# Antibody Fv variants against a Parabasalia Sm protein

Target, the Sm protein from Parabasalia: MSEKPMPQDYIRLSMEKRVKVKVQEGQELEGVLHAYDEHYNIILGDVLESIMGLDKNGKFIPVRQNQIDMLFVRGDRIVSIATI

Starting Fv, numbered sequentially along each chain: VH: QVQLVQSGAEVKKPGASVKLSCKASGYTFTFNLIHWVRQAPGQSLEWLGWIILKSGVTQYSQKFQDRVTITRDTSARTSYMELSSLRSGDTAVYFCARPLGLSMLGALAYWGKGTLVTVSS VL: DIQMTQSPDSLAVSLGERATINCKSSQSLFSLLQGQDGLAWYQQKPGQPPKVLIYWASTRESGVPDRFSASGSGTDFTLTISSLQAADVAVYYCHQGLNMRPTFGQGTKVEIK

All structures and binding effects described here were computed, and none was measured experimentally.

## CDR-H2 and CDR-L1 along the target's 69–74 segment

Heavy Gln59Phe improved predicted binding. In CDR-H2, the glutamine had hydrogen-bonded to target Asp69, whereas the phenylalanine packed against both Asp69 and Met70. Nonpolar contact with the methionine probably outweighed the lost bond. This candidate became the template for further substitutions.

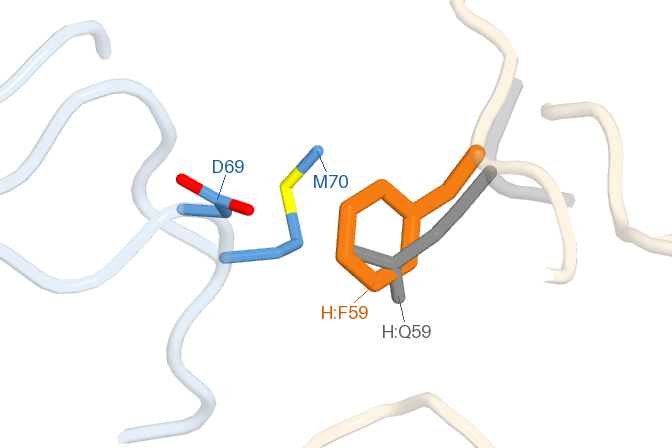
Heavy Gln59Phe beside target Asp69 and Met70, with the old side chain in gray, the new one in orange and target residues in blue. Each close-up shows one of several predicted models, with close polar atoms joined by dashes; the text goes by what most predictions agree on, which may be fewer bonds.

Light Leu33Ser scored below the template. This CDR-L1 position gave up its packing on target Val23 and gained hydrogen bonds with Gln27 and the Phe72 backbone. Elsewhere, heavy Leu102 lost contact with target Ile43. In this background, the polar gains apparently did not repay the lost packing.

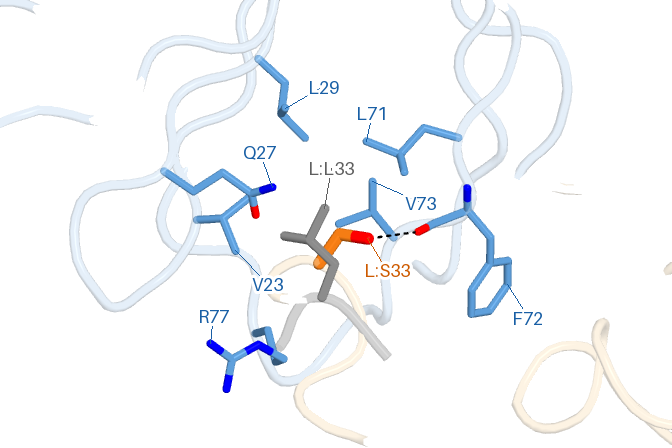
Light Leu33Ser with target Val23, Gln27 and Leu71 to Val73.

## CDR-H3 and CDR-L1

Heavy Leu102Tyr with light Leu33Ala/Gly35Ala greatly reduced predicted binding. Heavy Leu102, in CDR-H3, had covered target Ala35, Tyr36, Asp37, Asn41, Ile43 and Phe72, but the tyrosine kept only Asn41. Heavy Leu105 also lost its contacts. Light Ala33 no longer reached target Val23, while light Ala35 met Arg77. The loss of CDR-H3 packing was a plausible cause, though it was not isolated.

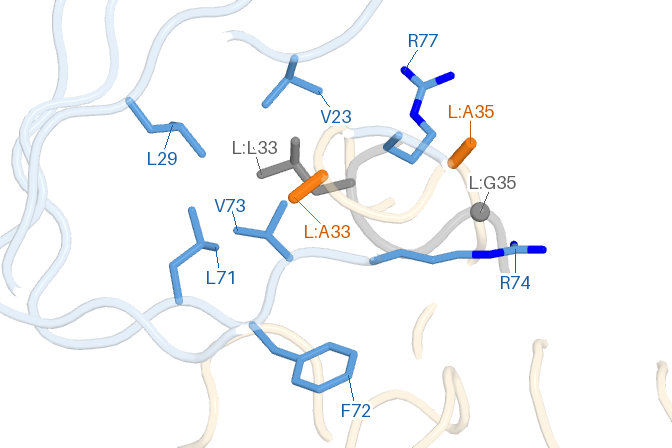
Light Leu33Ala/Gly35Ala near target Val23, Leu71 to Arg74, and Arg77.

Heavy Leu102Val with light Leu33Met/Asn99Phe scored far below the template. The complex could not be modelled with confidence, so there were no reliable contacts to explain the drop.

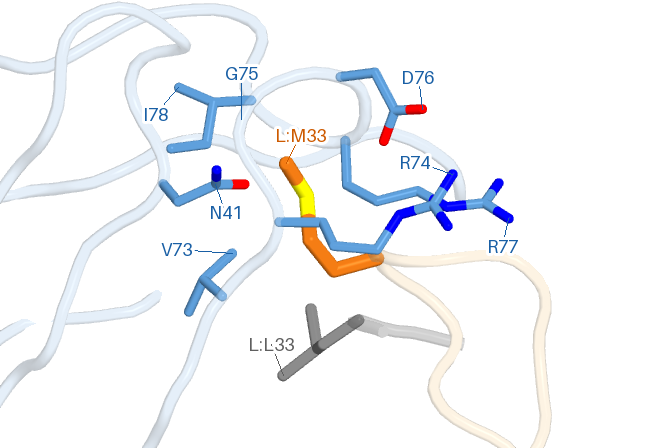
Light Leu33Met, overlaid on the earlier design's pose, near target Asn41 and Val73 to Ile78.

Heavy Leu100Ala with light Gln36Glu improved predicted binding. Heavy position 100 had no stable target contact before or after, and light position 36 only grazed target Arg74. Nearby contacts shifted in both directions, leaving the gain largely unexplained, although an acid near Arg74 may have offered favorable electrostatics. Both substitutions were carried forward.

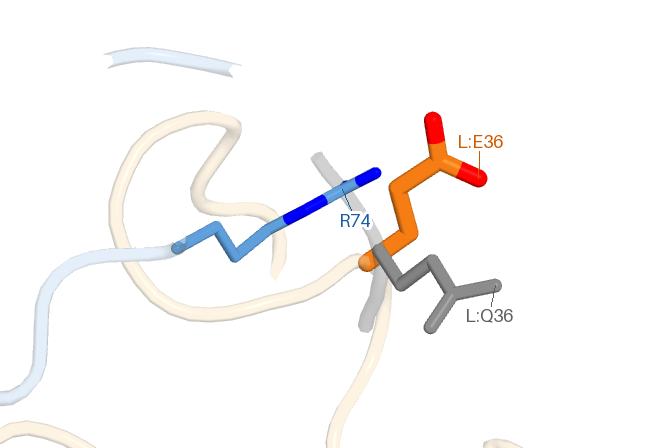
Light Gln36Glu beside target Arg74.

Heavy Leu105Ile with light Leu33Ser/Gln34Val scored above the template. Heavy Ile105 retained target Phe72 but released Ile43. Light Ser33 traded Val23 packing for contact with Leu71 and Val73, plus hydrogen bonds with Gln27 and the Phe72 backbone. Light Val34 kept Phe72, left Leu71, and engaged Arg74 through packing and a backbone hydrogen bond.

Light Glu36 now formed a salt bridge with target Arg74, and light Leu32 regained a backbone hydrogen bond to Arg77. Because the serine had been unfavorable alone, its value probably depended on the surrounding residues. This candidate became the template.

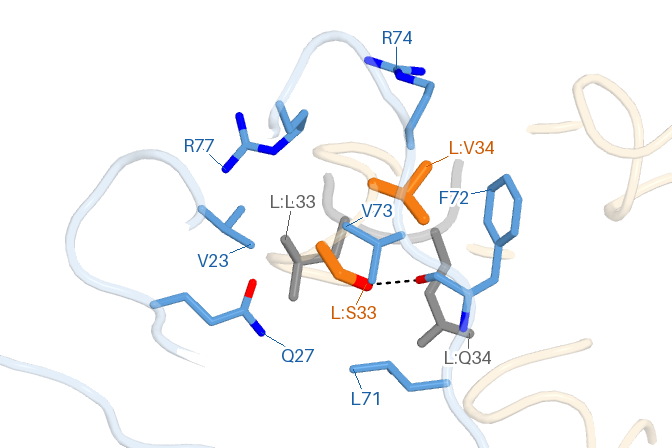
Light Leu33Ser/Gln34Val with target Gln27, Leu71 to Arg74, and Arg77.

## CDR-L1, CDR-H2 and CDR-L3

Predicted binding was reduced by light Leu32Phe/Val34Leu/Glu36Asp. Light Phe32 merely preserved the backbone bond to target Arg77, and light Leu34 lost the packing on Arg74. Light Asp36 did not maintain the salt bridge, possibly because it is one methylene shorter than glutamate.

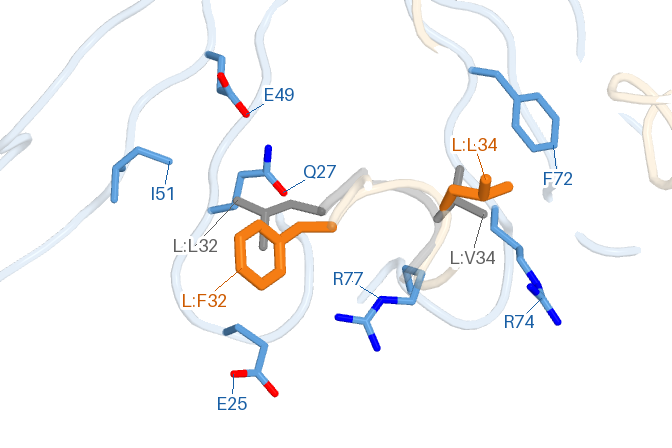
Light Leu32Phe/Val34Leu near target Phe72, Arg74 and Arg77.

Heavy Val57Leu left predicted binding essentially unchanged. Either side chain rested on target His34, and the larger one came with the loss of heavy Ile52's contact to that histidine. Valine was retained.

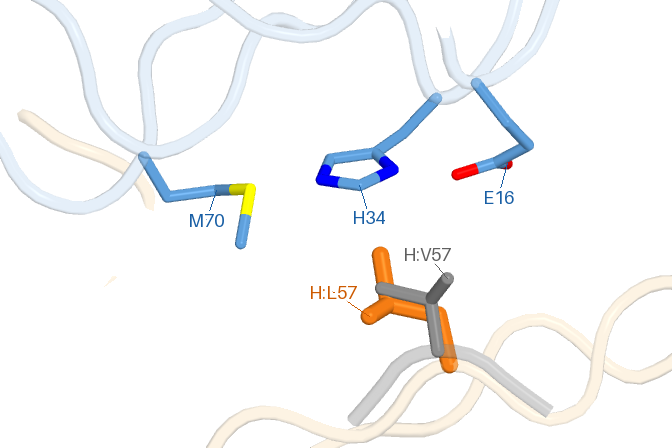
Heavy Val57Leu with target Glu16, His34 and Met70.

Heavy Phe59Thr with light Gly35Glu/Asn99Met scored far below the template. The small threonine hardly reached target Met70, which light Met100 also released. In CDR-L3, light Met99 lost the asparagine's contact with target Ile68. Light Glu35 formed a salt bridge with target Arg77 but lay close to Glu25, so repulsion may have added to the cost of uncovering Met70.

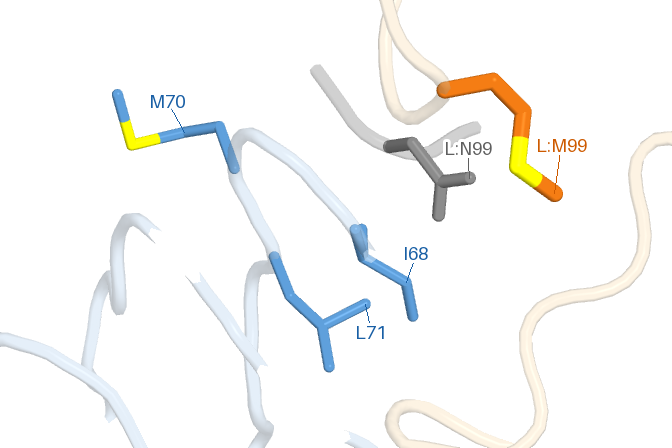
Light Asn99Met near target Ile68, Met70 and Leu71.

## The loops around target Ile43 and Phe72

Heavy Leu33Arg/Ile105Ala with light Val34Trp sharply reduced predicted binding. Heavy Arg33, in CDR-H1, packed on target Ile43, while heavy Phe31 lost that contact. Heavy Ala105 no longer reached target Phe72, and light Trp34 kept Phe72 but lost Arg74. Placing a charge against a nonpolar residue and thinning the packing on Phe72 may both have contributed.

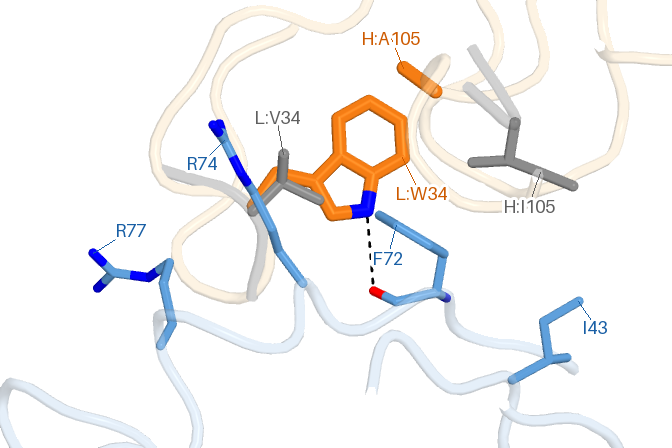
Light Val34Trp and heavy Ile105Ala with target Ile43, Phe72, Arg74 and Arg77.

Heavy Phe59Asn/Leu102Trp/Ser103Ile scored below the template. The tryptophan kept all of the leucine's partners and added target Ile42, but the isoleucine made no lasting contact. The asparagine hydrogen-bonded to target Asp69 and gave up Met70. That resembled a reversal of heavy Gln59Phe and could account for part of the decline.

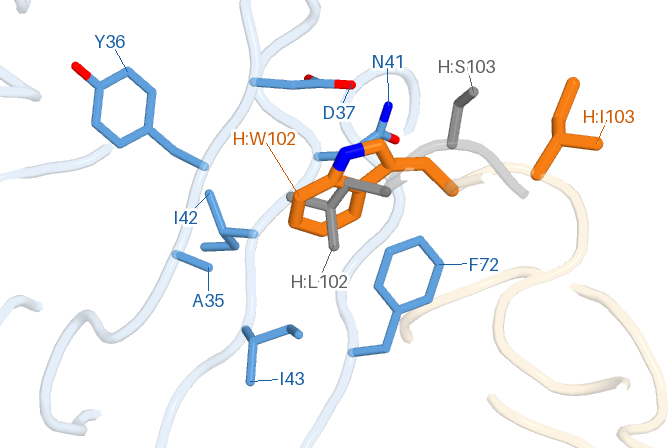
Heavy Leu102Trp/Ser103Ile with target Ala35 to Asp37, Asn41 to Ile43, and Phe72.

Light Val34Trp/Asn99Asp also reduced predicted binding. The tryptophan added a hydrogen bond to the backbone of target Phe72 but lost the packing on Arg74. The aspartate lost target Ile68, and light Met100 left Phe72, suggesting that CDR-L3 was less well seated.

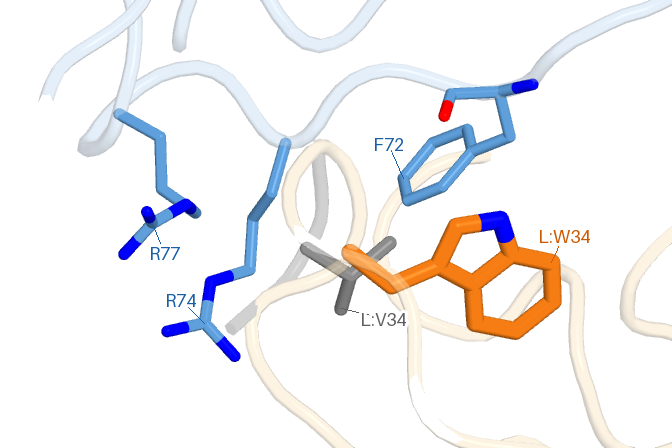
Light Val34Trp beside target Phe72, Arg74 and Arg77.

Heavy Phe59Arg with light Val34Trp/Asn99Trp scored below the template. The arginine kept the packing on target Met70 and formed salt bridges with Asp46 and Asp69. Light Trp34 extended to target Asn41 and Val73, whereas light Trp99 found no stable partner. Heavy Leu102 and light Met100 both lost target Phe72, and the latter also lost Ile43. The new contacts seemed not to compensate for this weakened nonpolar center.

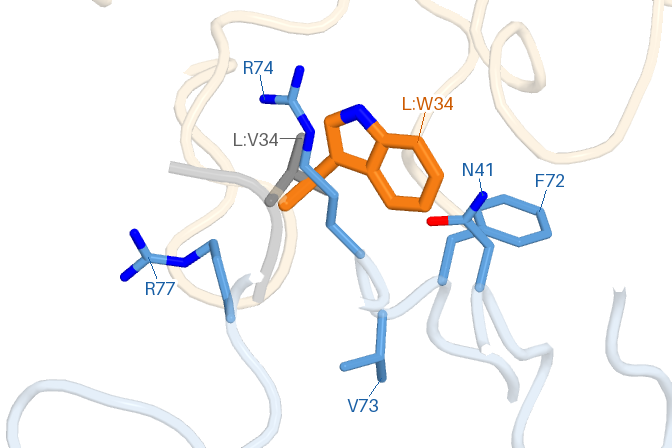
Light Val34Trp with target Asn41, Phe72 to Arg74, and Arg77.

## The CDR-L1 tip and the heavy-chain loops

Heavy Val57Thr with light Ser33Leu reduced predicted binding. The threonine still rested on target His34. The restored leucine reached target Val23 and Leu29 but sacrificed the hydrogen bonds with Gln27 and the Phe72 backbone. This was consistent with serine suiting the current loop, although the threonine's effect was not separated.

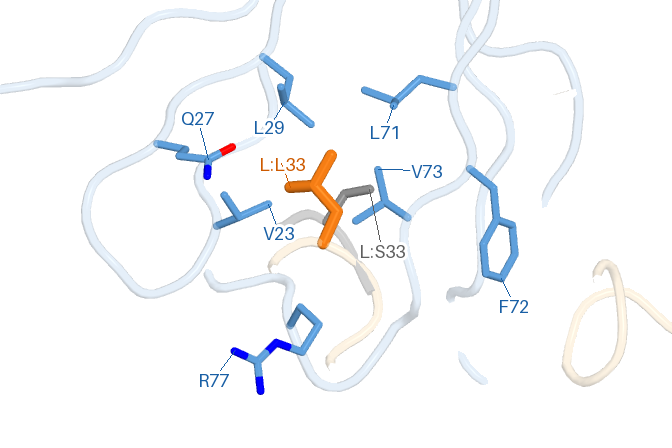
Light Ser33Leu with target Val23, Gln27, Leu29 and Leu71 to Val73.

Light Leu32Ser scored below the template. It kept the backbone bond to target Arg77 and added a hydrogen bond to Gln27. However, light Ser33, Asn99 and Met100 lost target Leu71, Ile68 and Phe72, respectively. The leucine may therefore have helped to position the light-chain loops.

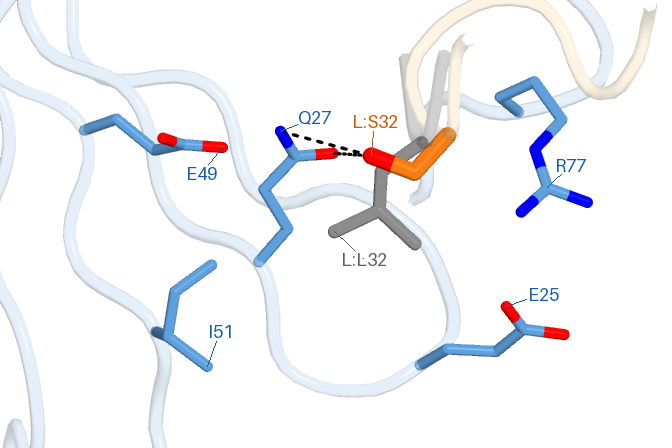
Light Leu32Ser near target Glu25, Gln27 and Arg77.

Predicted binding was reduced with light Leu32Ile/Gly35Phe/Asn99Leu. The isoleucine packed on target Gln27 and the phenylalanine on Arg77, while the leucine exchanged Ile68 for Leu71 and Phe72. Meanwhile, light Met100 lost target Ile43 and Phe72, and heavy Phe31 lost Ile43. The added packing may have come at the expense of more useful contacts.

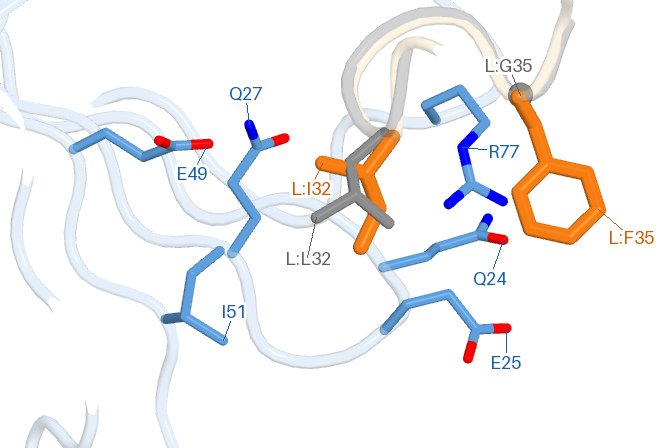
Light Leu32Ile/Gly35Phe near target Glu25, Gln27 and Arg77.

Heavy Ile52Leu/Leu102Ile with light Val34Leu scored below the template. Heavy Leu52 added target Ala35 to its His34 contact, and light Leu34 preserved the valine's contacts. Heavy Ile102, however, only brushed target His39 and Asn41. Its β-branched shape may have fitted the leucine's site poorly, making it the likeliest cause.

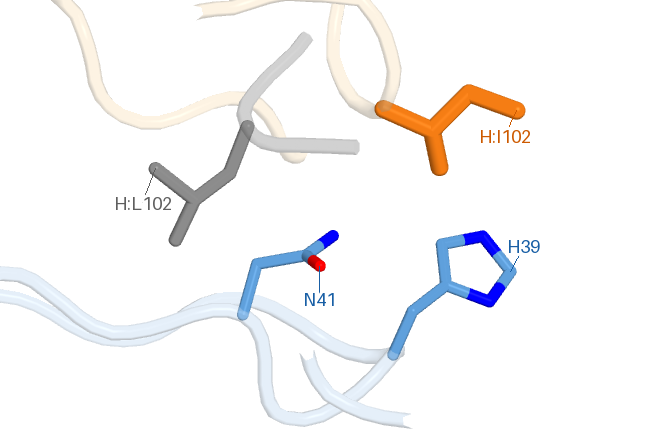
Heavy Leu102Ile near target His39 and Asn41, with the old binder overlaid on the new pose.

## The resulting interface

The best design carried heavy Gln59Phe/Leu100Ala/Leu105Ile and light Leu33Ser/Gln34Val/Gln36Glu. It scored far above the starting Fv in predicted binding, and its interface was modelled with confidence.

Final sequence: VH: QVQLVQSGAEVKKPGASVKLSCKASGYTFTFNLIHWVRQAPGQSLEWLGWIILKSGVTFYSQKFQDRVTITRDTSARTSYMELSSLRSGDTAVYFCARPAGLSMIGALAYWGKGTLVTVSS VL: DIQMTQSPDSLAVSLGERATINCKSSQSLFSLSVGEDGLAWYQQKPGQPPKVLIYWASTRESGVPDRFSASGSGTDFTLTISSLQAADVAVYYCHQGLNMRPTFGQGTKVEIK

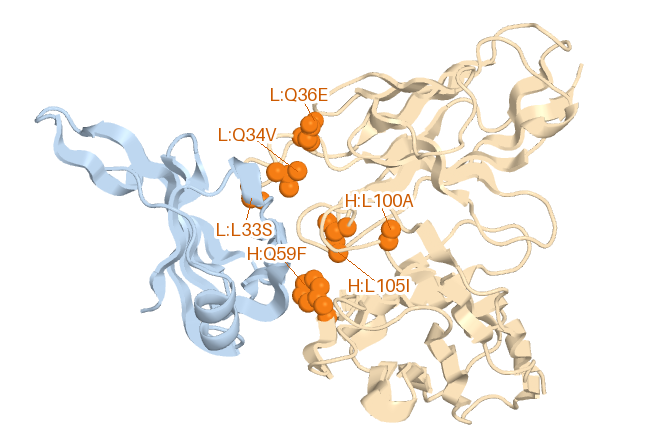
The final complex, with the target in pale blue, the binder in pale orange and side chains that differ from the start as orange spheres.

The predictions favored nonpolar coverage of target Ile43, Met70 and Phe72. Heavy Leu102 spanned the broadest patch, supported by heavy Phe31, Trp50 and Ile105 and light Met100. Every candidate that replaced heavy Leu102 scored lower, though each carried other substitutions. Heavy position 59 favored an aromatic ring over glutamine, and position 57 accepted valine or leucine against target His34.

Around target Arg74 and Arg77, the predictions favored a CDR-L1 combining backbone hydrogen bonds with light Leu32, a small polar Ser33, a compact Val34 and a Glu36 long enough for a salt bridge. The serine was favored only in combination. Candidates with bulkier residues at light position 34, or any replacement of light Gly35 or Asn99, scored lower, always alongside other changes. Above all, the predictions argued against gaining peripheral hydrogen bonds or salt bridges at the cost of the central nonpolar packing.